A tyrosine on one of the target's strands stood out in this site, a broad aromatic ring with a hydroxyl at its tip, able to offer both packing and hydrogen bonds. The target was a Streptomyces protein of the limonene-1,2-epoxide hydrolase family, and its partner was a 66-residue minibinder. Every structure and outcome here was predicted by computer, and none was tested in the laboratory.

The target sequence: MSSGEQVVEAFFAALTRMDADELAGCFAPDGVYHSIPLEPVVGREAIRDHFAAFLGRFSSLGVTVHRQVAGPSGELVFNERVDSVRLRTGRSVDIPVVGVFEMHDGQITAWRDYFDLGAVQGD

The starting binder: EKKIISKKELLKLMKEIKEKMEKNGFSSLVGLFITEDGILVFEFEKNEIHIKMIDDNRFLVYTKEK

Computed backbone of the complex, before any changes:
Amino acid sequence: MSSGEQVVEAFFAALTRMDADELAGCFAPDGVYHSIPLEPVVGREAIRDHFAAFLGRFSSLGVTVHRQVAGPSGELVFNERVDSVRLRTGRSVDIPVVGVFEMHDGQITAWRDYFDLGAVQGD
Amino acid sequence: EKKIISKKELLKLMKEIKEKMEKNGFSSLVGLFITEDGILVFEFEKNEIHIKMIDDNRFLVYTKEK
Repeated sequence: MSSGEQVVEAFFAALTRMDADELAGCFAPDGVYHSIPLEPVVGREAIRDHFAAFLGRFSSLGVTVHRQVAGPSGELVFNERVDSVRLRTGRSVDIPVVGVFEMHDGQITAWRDYFDLGAVQGD
Repeated sequence: EKKIISKKELLKLMKEIKEKMEKNGFSSLVGLFITEDGILVFEFEKNEIHIKMIDDNRFLVYTKEK
């Protein structure tokens, strides 16, 4: 497993724990999170605040990675996964996602997710 | 037509794909996956965009018509 894949694995573990401080800590100070169709969130502190608010909607979150591709340096990772969330209302949703992670020096500089928004809004 | 593009050109393409999805709605994207051979595929109603990472700075990109 490449160093970039290890960073992404640690990031998904933090995501599963729903820990906004841990998640933000995986990013470089000027890192970017961009989930379609939202506006990009720029900077570690803004990312932390975003995840704290976003994750508050869920009682649990799981990540199942189906396929992952990494460049030789580990600075670029693509993955295909399913994010399984349980809403605080008790409903469960499985969200198929493709993610693109850019990394430098063991920190995420950009994370972009692509997914069908209909799978989420169907609530 | 296949072509090899740089990381900078790939990231511009990824932004253009997001803009296309936002402009046309998410229903324009009918599939999104990585093949067993590690090819990232954005599947739209009439075509597919395929992206294969060769190394950190070289990406094979092509469009496949339906």

That tyrosine was Tyr114, and the binder met it with Met14, Leu32 and Phe42. The binder's first helix and the following loop also reached the target's His34 and Ile36, while its strands covered a hydrophobic patch around target Leu76 and Phe78. A script made substitutions, each time in the current lead, meaning the best design up to that point.

## Step 1: G38M+F42L

G38M+F42L ranked worse than the starting design. The binder's new Met38 rested against target Val69, which glycine had only grazed, but Leu42 gave up the contact that phenylalanine had made with target Tyr114. Losing the packing between two aromatic rings may have outweighed the gain, although the pair could not be separated.

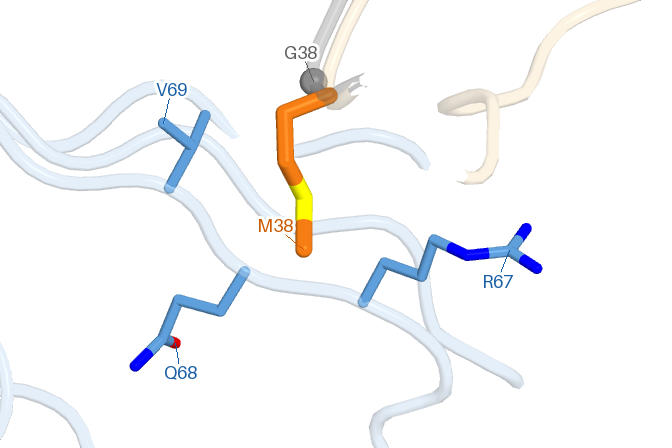
G38M beside target Arg67, Gln68 and Val69, with the old side chain in gray, the new one in orange and target residues in blue. Dashes in these pictures mark polar contacts in a single prediction; some don't hold up in repeat predictions, and the text doesn't count them.

## Step 2: E36D

The predicted effect of E36D was neutral, and it was not kept. Aspartate is one methylene shorter than glutamate, yet it formed the same salt bridge from this binder loop to target Arg67. Either acid apparently had enough reach.

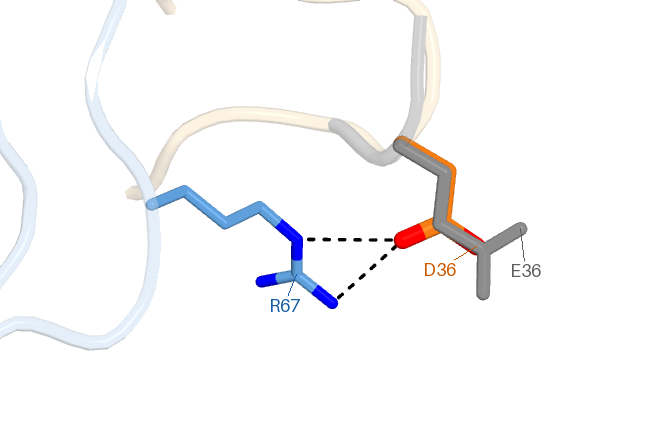
E36D next to target Arg67.

## Step 3: M53V+D56W+F59L

M53V+D56W+F59L was computed to be highly unfavorable. In the current lead, Met53 lay across target Ala70, Gly71, Leu76 and Phe78, Asp56 hydrogen-bonded to target Ser73, and Phe59 leaned on target Leu76. The variant could not be placed reliably, so there were no new contacts to read and no way to apportion blame.

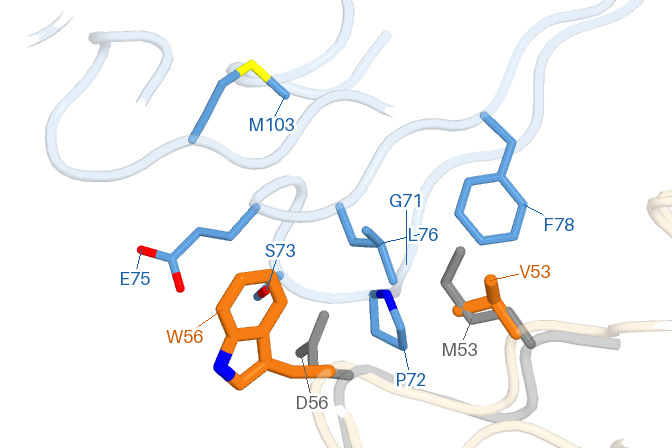
D56W and M53V near target Gly71, Pro72, Ser73, Leu76 and Phe78.

## Step 4: F33Y

With F33Y, the ranking stayed about level and the starting design remained the lead. Both rings merely brushed target Glu80 and Val98, so the added hydroxyl probably had little opportunity to matter.

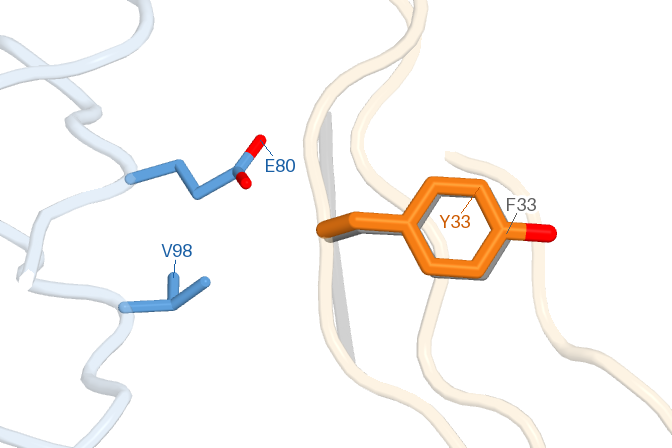
F33Y with target Glu80 and Val98.

## Step 5: K7E+I34L

The modelled interface deteriorated sharply with K7E+I34L. The binder's Leu34 preserved the backbone hydrogen bonds to target Arg67 and Glu80, but its packing moved from Glu80 toward Gln68 and Val69. Binder Glu7 lost lysine's light contact with target Glu75 and Glu102, and farther away, binder Met14 lost its backbone hydrogen bond to target Tyr114. Placing an acid near acids could have hurt, as could giving up a beta-branched residue well suited to a strand.

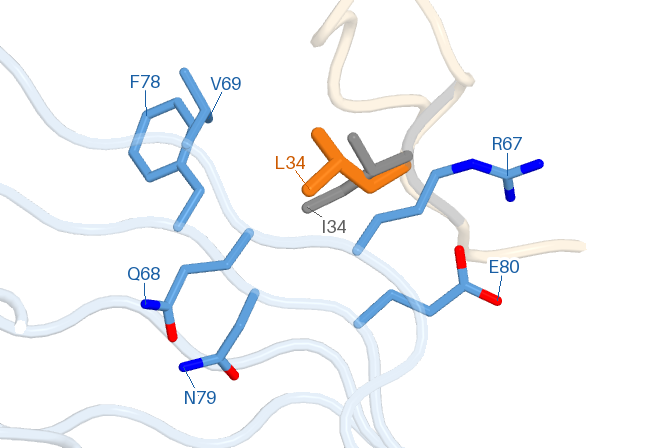
I34L among target Arg67, Gln68, Val69, Phe78, Asn79 and Glu80.

## Step 6: V30K+L32V

V30K+L32V ranked better and became the current lead. The binder's Val32 sat against target Val98 and Tyr114, just as leucine had, while Lys30 came into marginal contact with target Asp116, where valine had found no regular partner. Valine's preference for strands or a loose attraction between opposite charges might have helped, but the contacts changed too little to settle it.

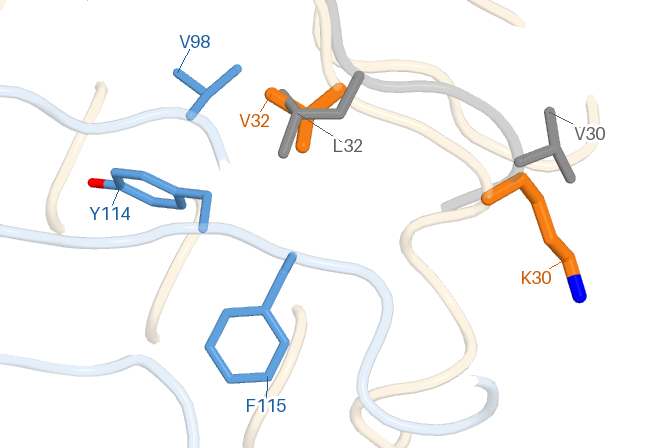
L32V and V30K with target Val98, Tyr114 and Phe115.

## Step 7: L10F+K18Y

L10F+K18Y had a positive predicted effect, and both substitutions were carried forward. On the binder's helix, Leu10 had reached only target Phe78, whereas Phe10 also reached Leu76 and Val100. Binder Tyr18 stayed against target His34 and Ile36, though without lysine's hydrogen bond to the histidine. Aromatic rings plausibly covered these largely nonpolar surfaces more fully, but either substitution could have supplied the benefit.

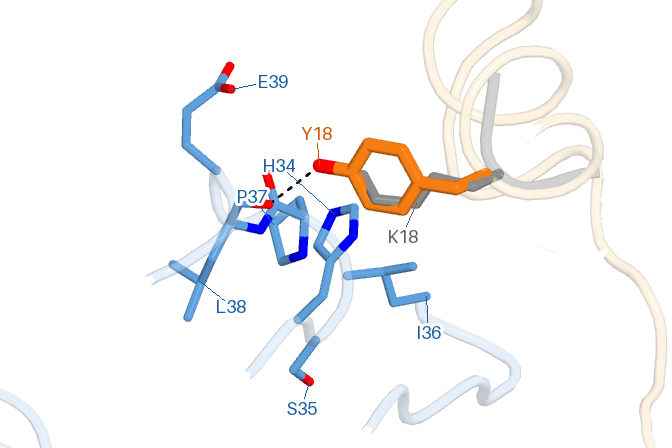
K18Y along the target stretch from His34 to Glu39.

## Step 8: D56T

On its own, D56T ranked far worse. The binder's Asp56 had nestled against the target loop of Gly71, Pro72 and Ser73, hydrogen-bonding to both the backbone and the side chain of the serine. With threonine, no trustworthy binding arrangement emerged. A branched, neutral side chain probably could not replace the carboxylate as a hydrogen-bond acceptor here.

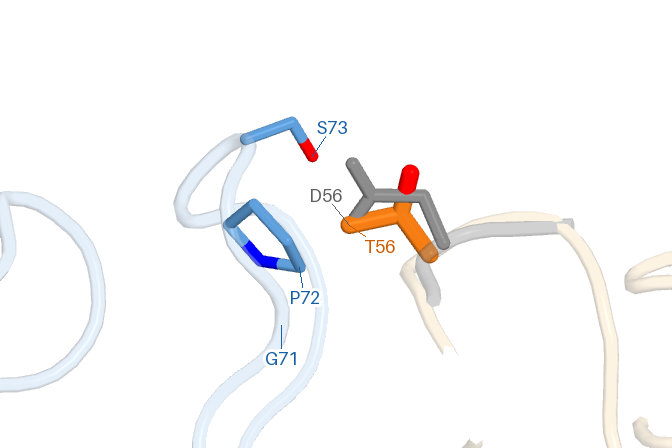
D56T laid onto the earlier design's pose, beside target Gly71, Pro72 and Ser73.

## Step 9: V32W

The predicted effect of V32W was strongly negative. In the current lead, Val32 fitted against target Val98, Tyr114 and Phe115. Tryptophan retained only Phe115 and the binder shifted, losing the salt bridge from its Lys7 to target Glu75 and the packing of its Phe10 against target Val100. The indole seemed too bulky for a space that had accepted leucine and valine.

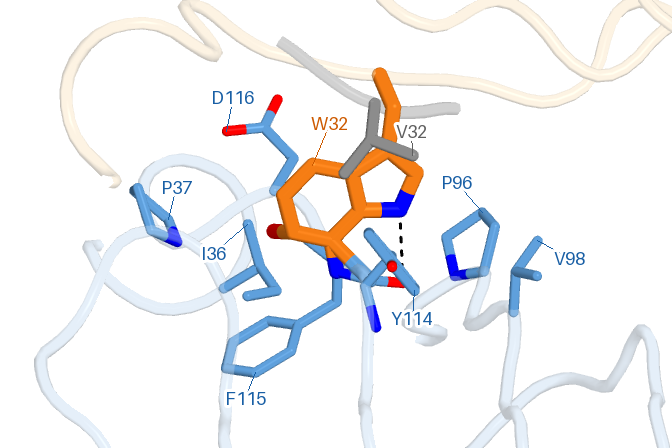
V32W near target Val98, Tyr114 and Phe115, with the old binder laid onto the new pose.

## Step 10: Y18R+E36D+M53R

Y18R+E36D+M53R ranked much worse than the current lead. The binder's position became uncertain, leaving no dependable counterpart to its old contacts at target His34, Arg67 or Phe78. Since E36D had been harmless earlier, suspicion fell on the arginines, particularly Arg53, which would have brought a charge onto the hydrophobic patch that methionine had covered.

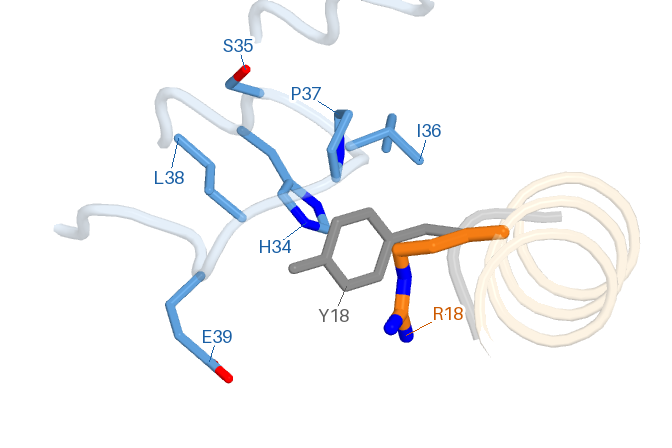
Y18R with target His34, Ile36, Pro37 and Glu39.

## Step 11: E22Y+L29Y

E22Y+L29Y was computed to be unfavorable. The binder's Glu22 had been close to the like charge of target Glu39, and Tyr22 instead hydrogen-bonded to the backbone of target Phe115. Binder Tyr29 settled against target Asp116, which leucine had only skimmed. Although binder Phe10 lost target Val100, the local changes looked helpful, and the contacts did not readily explain the result.

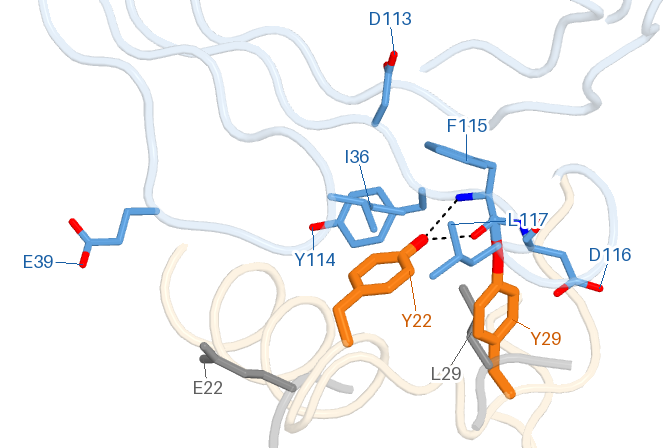
E22Y and L29Y around target Glu39, Tyr114, Phe115 and Asp116.

## Step 12: F10I+L40T+M53L

F10I+L40T+M53L had a large negative predicted effect. The binder's Phe10, Leu40 and Met53 had all converged on target Phe78, and the variant yielded no credible placement. Reshaping so much of that cluster at once, while introducing a polar threonine, may have spoiled its fit around the ring.

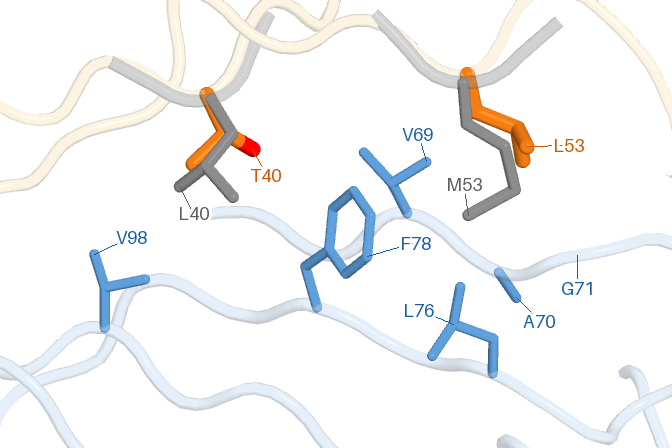
M53L and L40T laid onto the earlier design's pose, near target Val69, Leu76, Phe78 and Val98.

## Step 13: F59V

With F59V alone, the modelled interface deteriorated greatly. The binder's Phe59 had pressed against target Leu76, whereas valine scarcely reached Leu76 or Phe78, and binder Met53 lost target Gly71. A new salt bridge from binder Lys7 to target Glu102 did not compensate. The large ring likely filled space at this patch and supported the neighboring side chains.

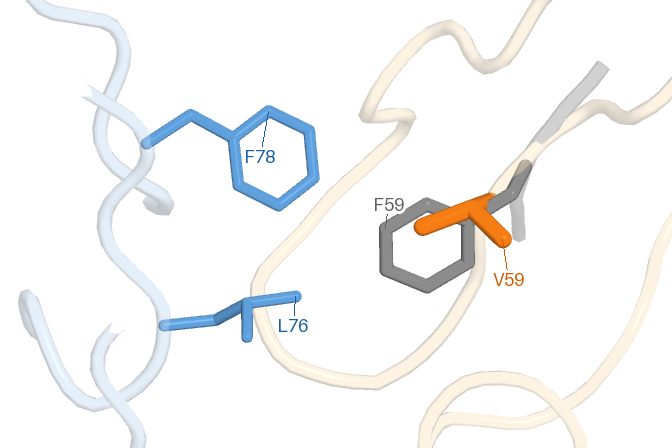
F59V opposite target Leu76 and Phe78.

## Step 14: M21F+F26I

M21F+F26I ranked worse and was dropped. The binder's Met21 had touched target Ile36, and its Phe26 had covered target Ile36, Pro37 and Leu117. Neither replacement held a consistent contact. Both were still hydrophobic, which suggested that shape and reach mattered along this part of the site.

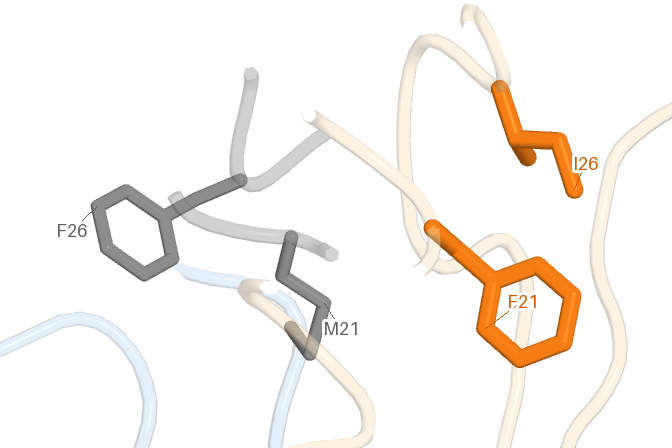
F26I and M21F, with the old binder laid onto the new pose and no target residue near enough to draw.

## Step 15: E22K

The modelled interface improved with E22K, which joined the current lead. Glutamate on the binder's helix had faced another acid, target Glu39, and lysine turned that encounter into a salt bridge. This substitution came alone, so the credit was its own, and exchanging repulsion for attraction was the natural interpretation.

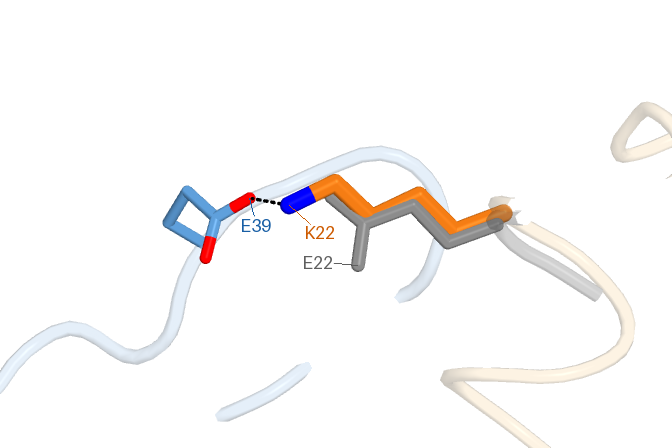
E22K facing target Glu39.

## Step 16: K12E+M14E+E43R

K12E+M14E+E43R was computed to be favorable, and all three were retained. Binder positions 12 and 43 had no lasting target contact before or after. Met14 had packed against target Tyr114 with a backbone hydrogen bond; Glu14 lay against target Val100, Arg112 and Tyr114, forming a salt bridge to the arginine and a hydrogen bond to the tyrosine. Elsewhere, binder Met21 gained target Tyr114, while binder Lys7 and Phe10 lost target Glu75 and Val100, respectively. Glu14 was the likeliest contributor, though it was never tried alone.

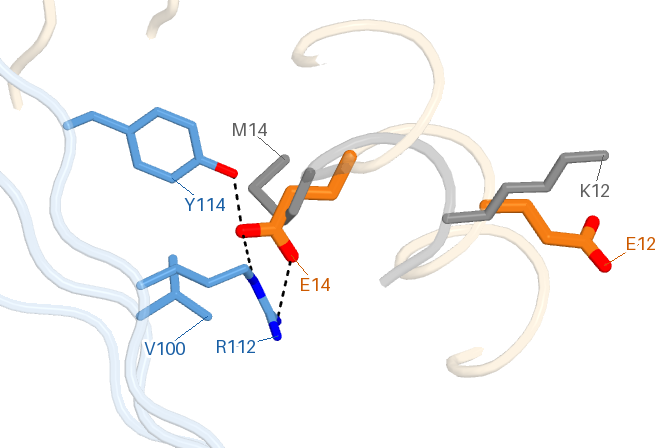
M14E and K12E with target Val100, Arg112 and Tyr114.

## Step 17: F10V

F10V left the ranking essentially unchanged, so phenylalanine stayed. Valine gave up the ring's packing against target Leu76 and Phe78, while binder Lys7 recovered its salt bridge to target Glu75. Those changes may have balanced, or the ring may have contributed less in this design than its contacts implied.

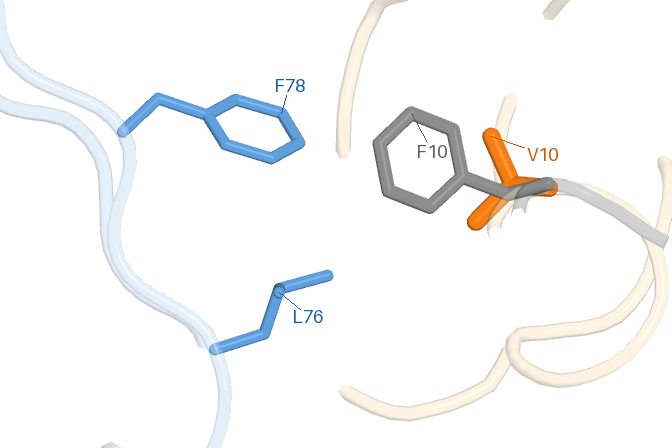
F10V near target Leu76 and Phe78.

## Step 18: F10W+M53I+D56Y

For F10W+M53I+D56Y, the predicted effect was markedly negative. The binder's Trp10 kept target Phe78 but lost Leu76, and its Ile53 no longer reached target Val69 or Ala70. Binder Tyr56 made only glancing contact with target Pro72 and Ser73, without aspartate's hydrogen bonds. That last loss echoed D56T and was a plausible cause, although the reduced packing could have added to it.

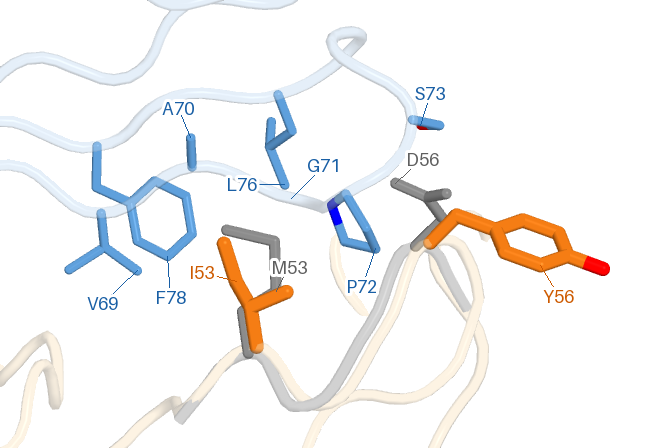
M53I and D56Y beside target Val69, Ala70, Pro72, Ser73, Leu76 and Phe78.

## Step 19: M21V+L29K

M21V+L29K ranked worse and was not adopted. Binder position 21 traded target Tyr114 for Ile36, and Lys29 only grazed target Asp116, where leucine had also brushed Tyr114 and Phe115. The binder's Phe26 lost target Ile36 and Pro37, and its Val32 lost target Phe115. These losses apparently outweighed added packing by binder Tyr18 and a regained salt bridge between binder Lys22 and target Glu39.

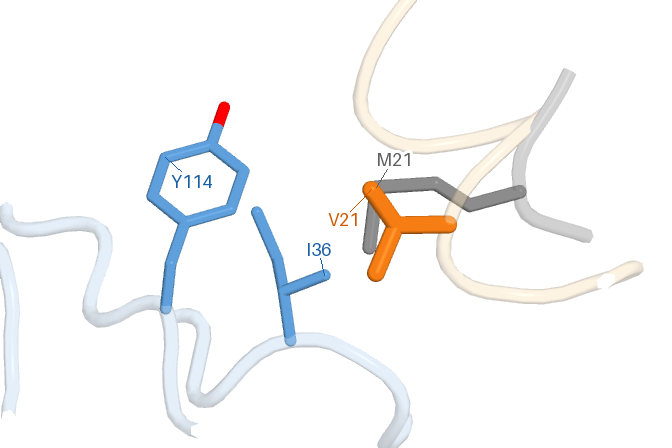
M21V with target Ile36 and Tyr114.

## The resulting design

The best design was the lead from step 16, carrying L10F+K12E+M14E+K18Y+E22K+V30K+L32V+E43R. It ranked far better than the start, and its interface was predicted with confidence.

Its sequence: EKKIISKKEFLELEKEIYEKMKKNGFSSLKGVFITEDGILVFRFEKNEIHIKMIDDNRFLVYTKEK

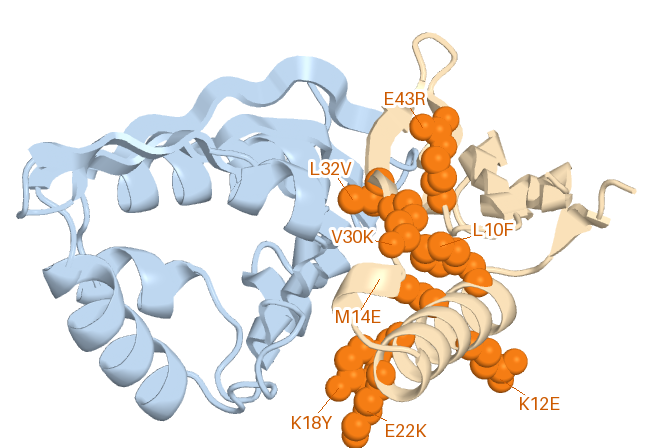
The whole final complex, with the target in pale blue, the binder in pale orange and side chains that differ from the start as orange spheres.

## What this target wanted

The predictions most clearly favored keeping the binder's Asp56, which hydrogen-bonded to target Ser73, and its large Phe59 ring against target Leu76. Beside target Val98 and Tyr114, they favored a compact hydrophobic residue at binder position 32. Single substitutions at each of these positions were very costly. The best design also kept Ile34, Leu40 and Met53 around target Phe78, Met21 and Phe42 on target Tyr114, and Phe26 on target Ile36, although these were only ever changed in combinations.

Around that core, the predictions favored complementary charges. Either acid served at binder position 36 opposite target Arg67, and lysine was preferred at 22 near target Glu39, even though that salt bridge was absent from the final model. Glutamate at 14, by target Arg112 and Tyr114, and tyrosine at 18, over target His34 and Ile36, both belonged to favorable combinations. Binder position 10 tolerated valine, and position 33 tolerated tyrosine.

The changes to avoid, by these predictions, were replacing Asp56, shrinking Phe59, crowding position 32 and, less certainly, disturbing Met53 or assuming that one hydrophobic side chain could stand in for another.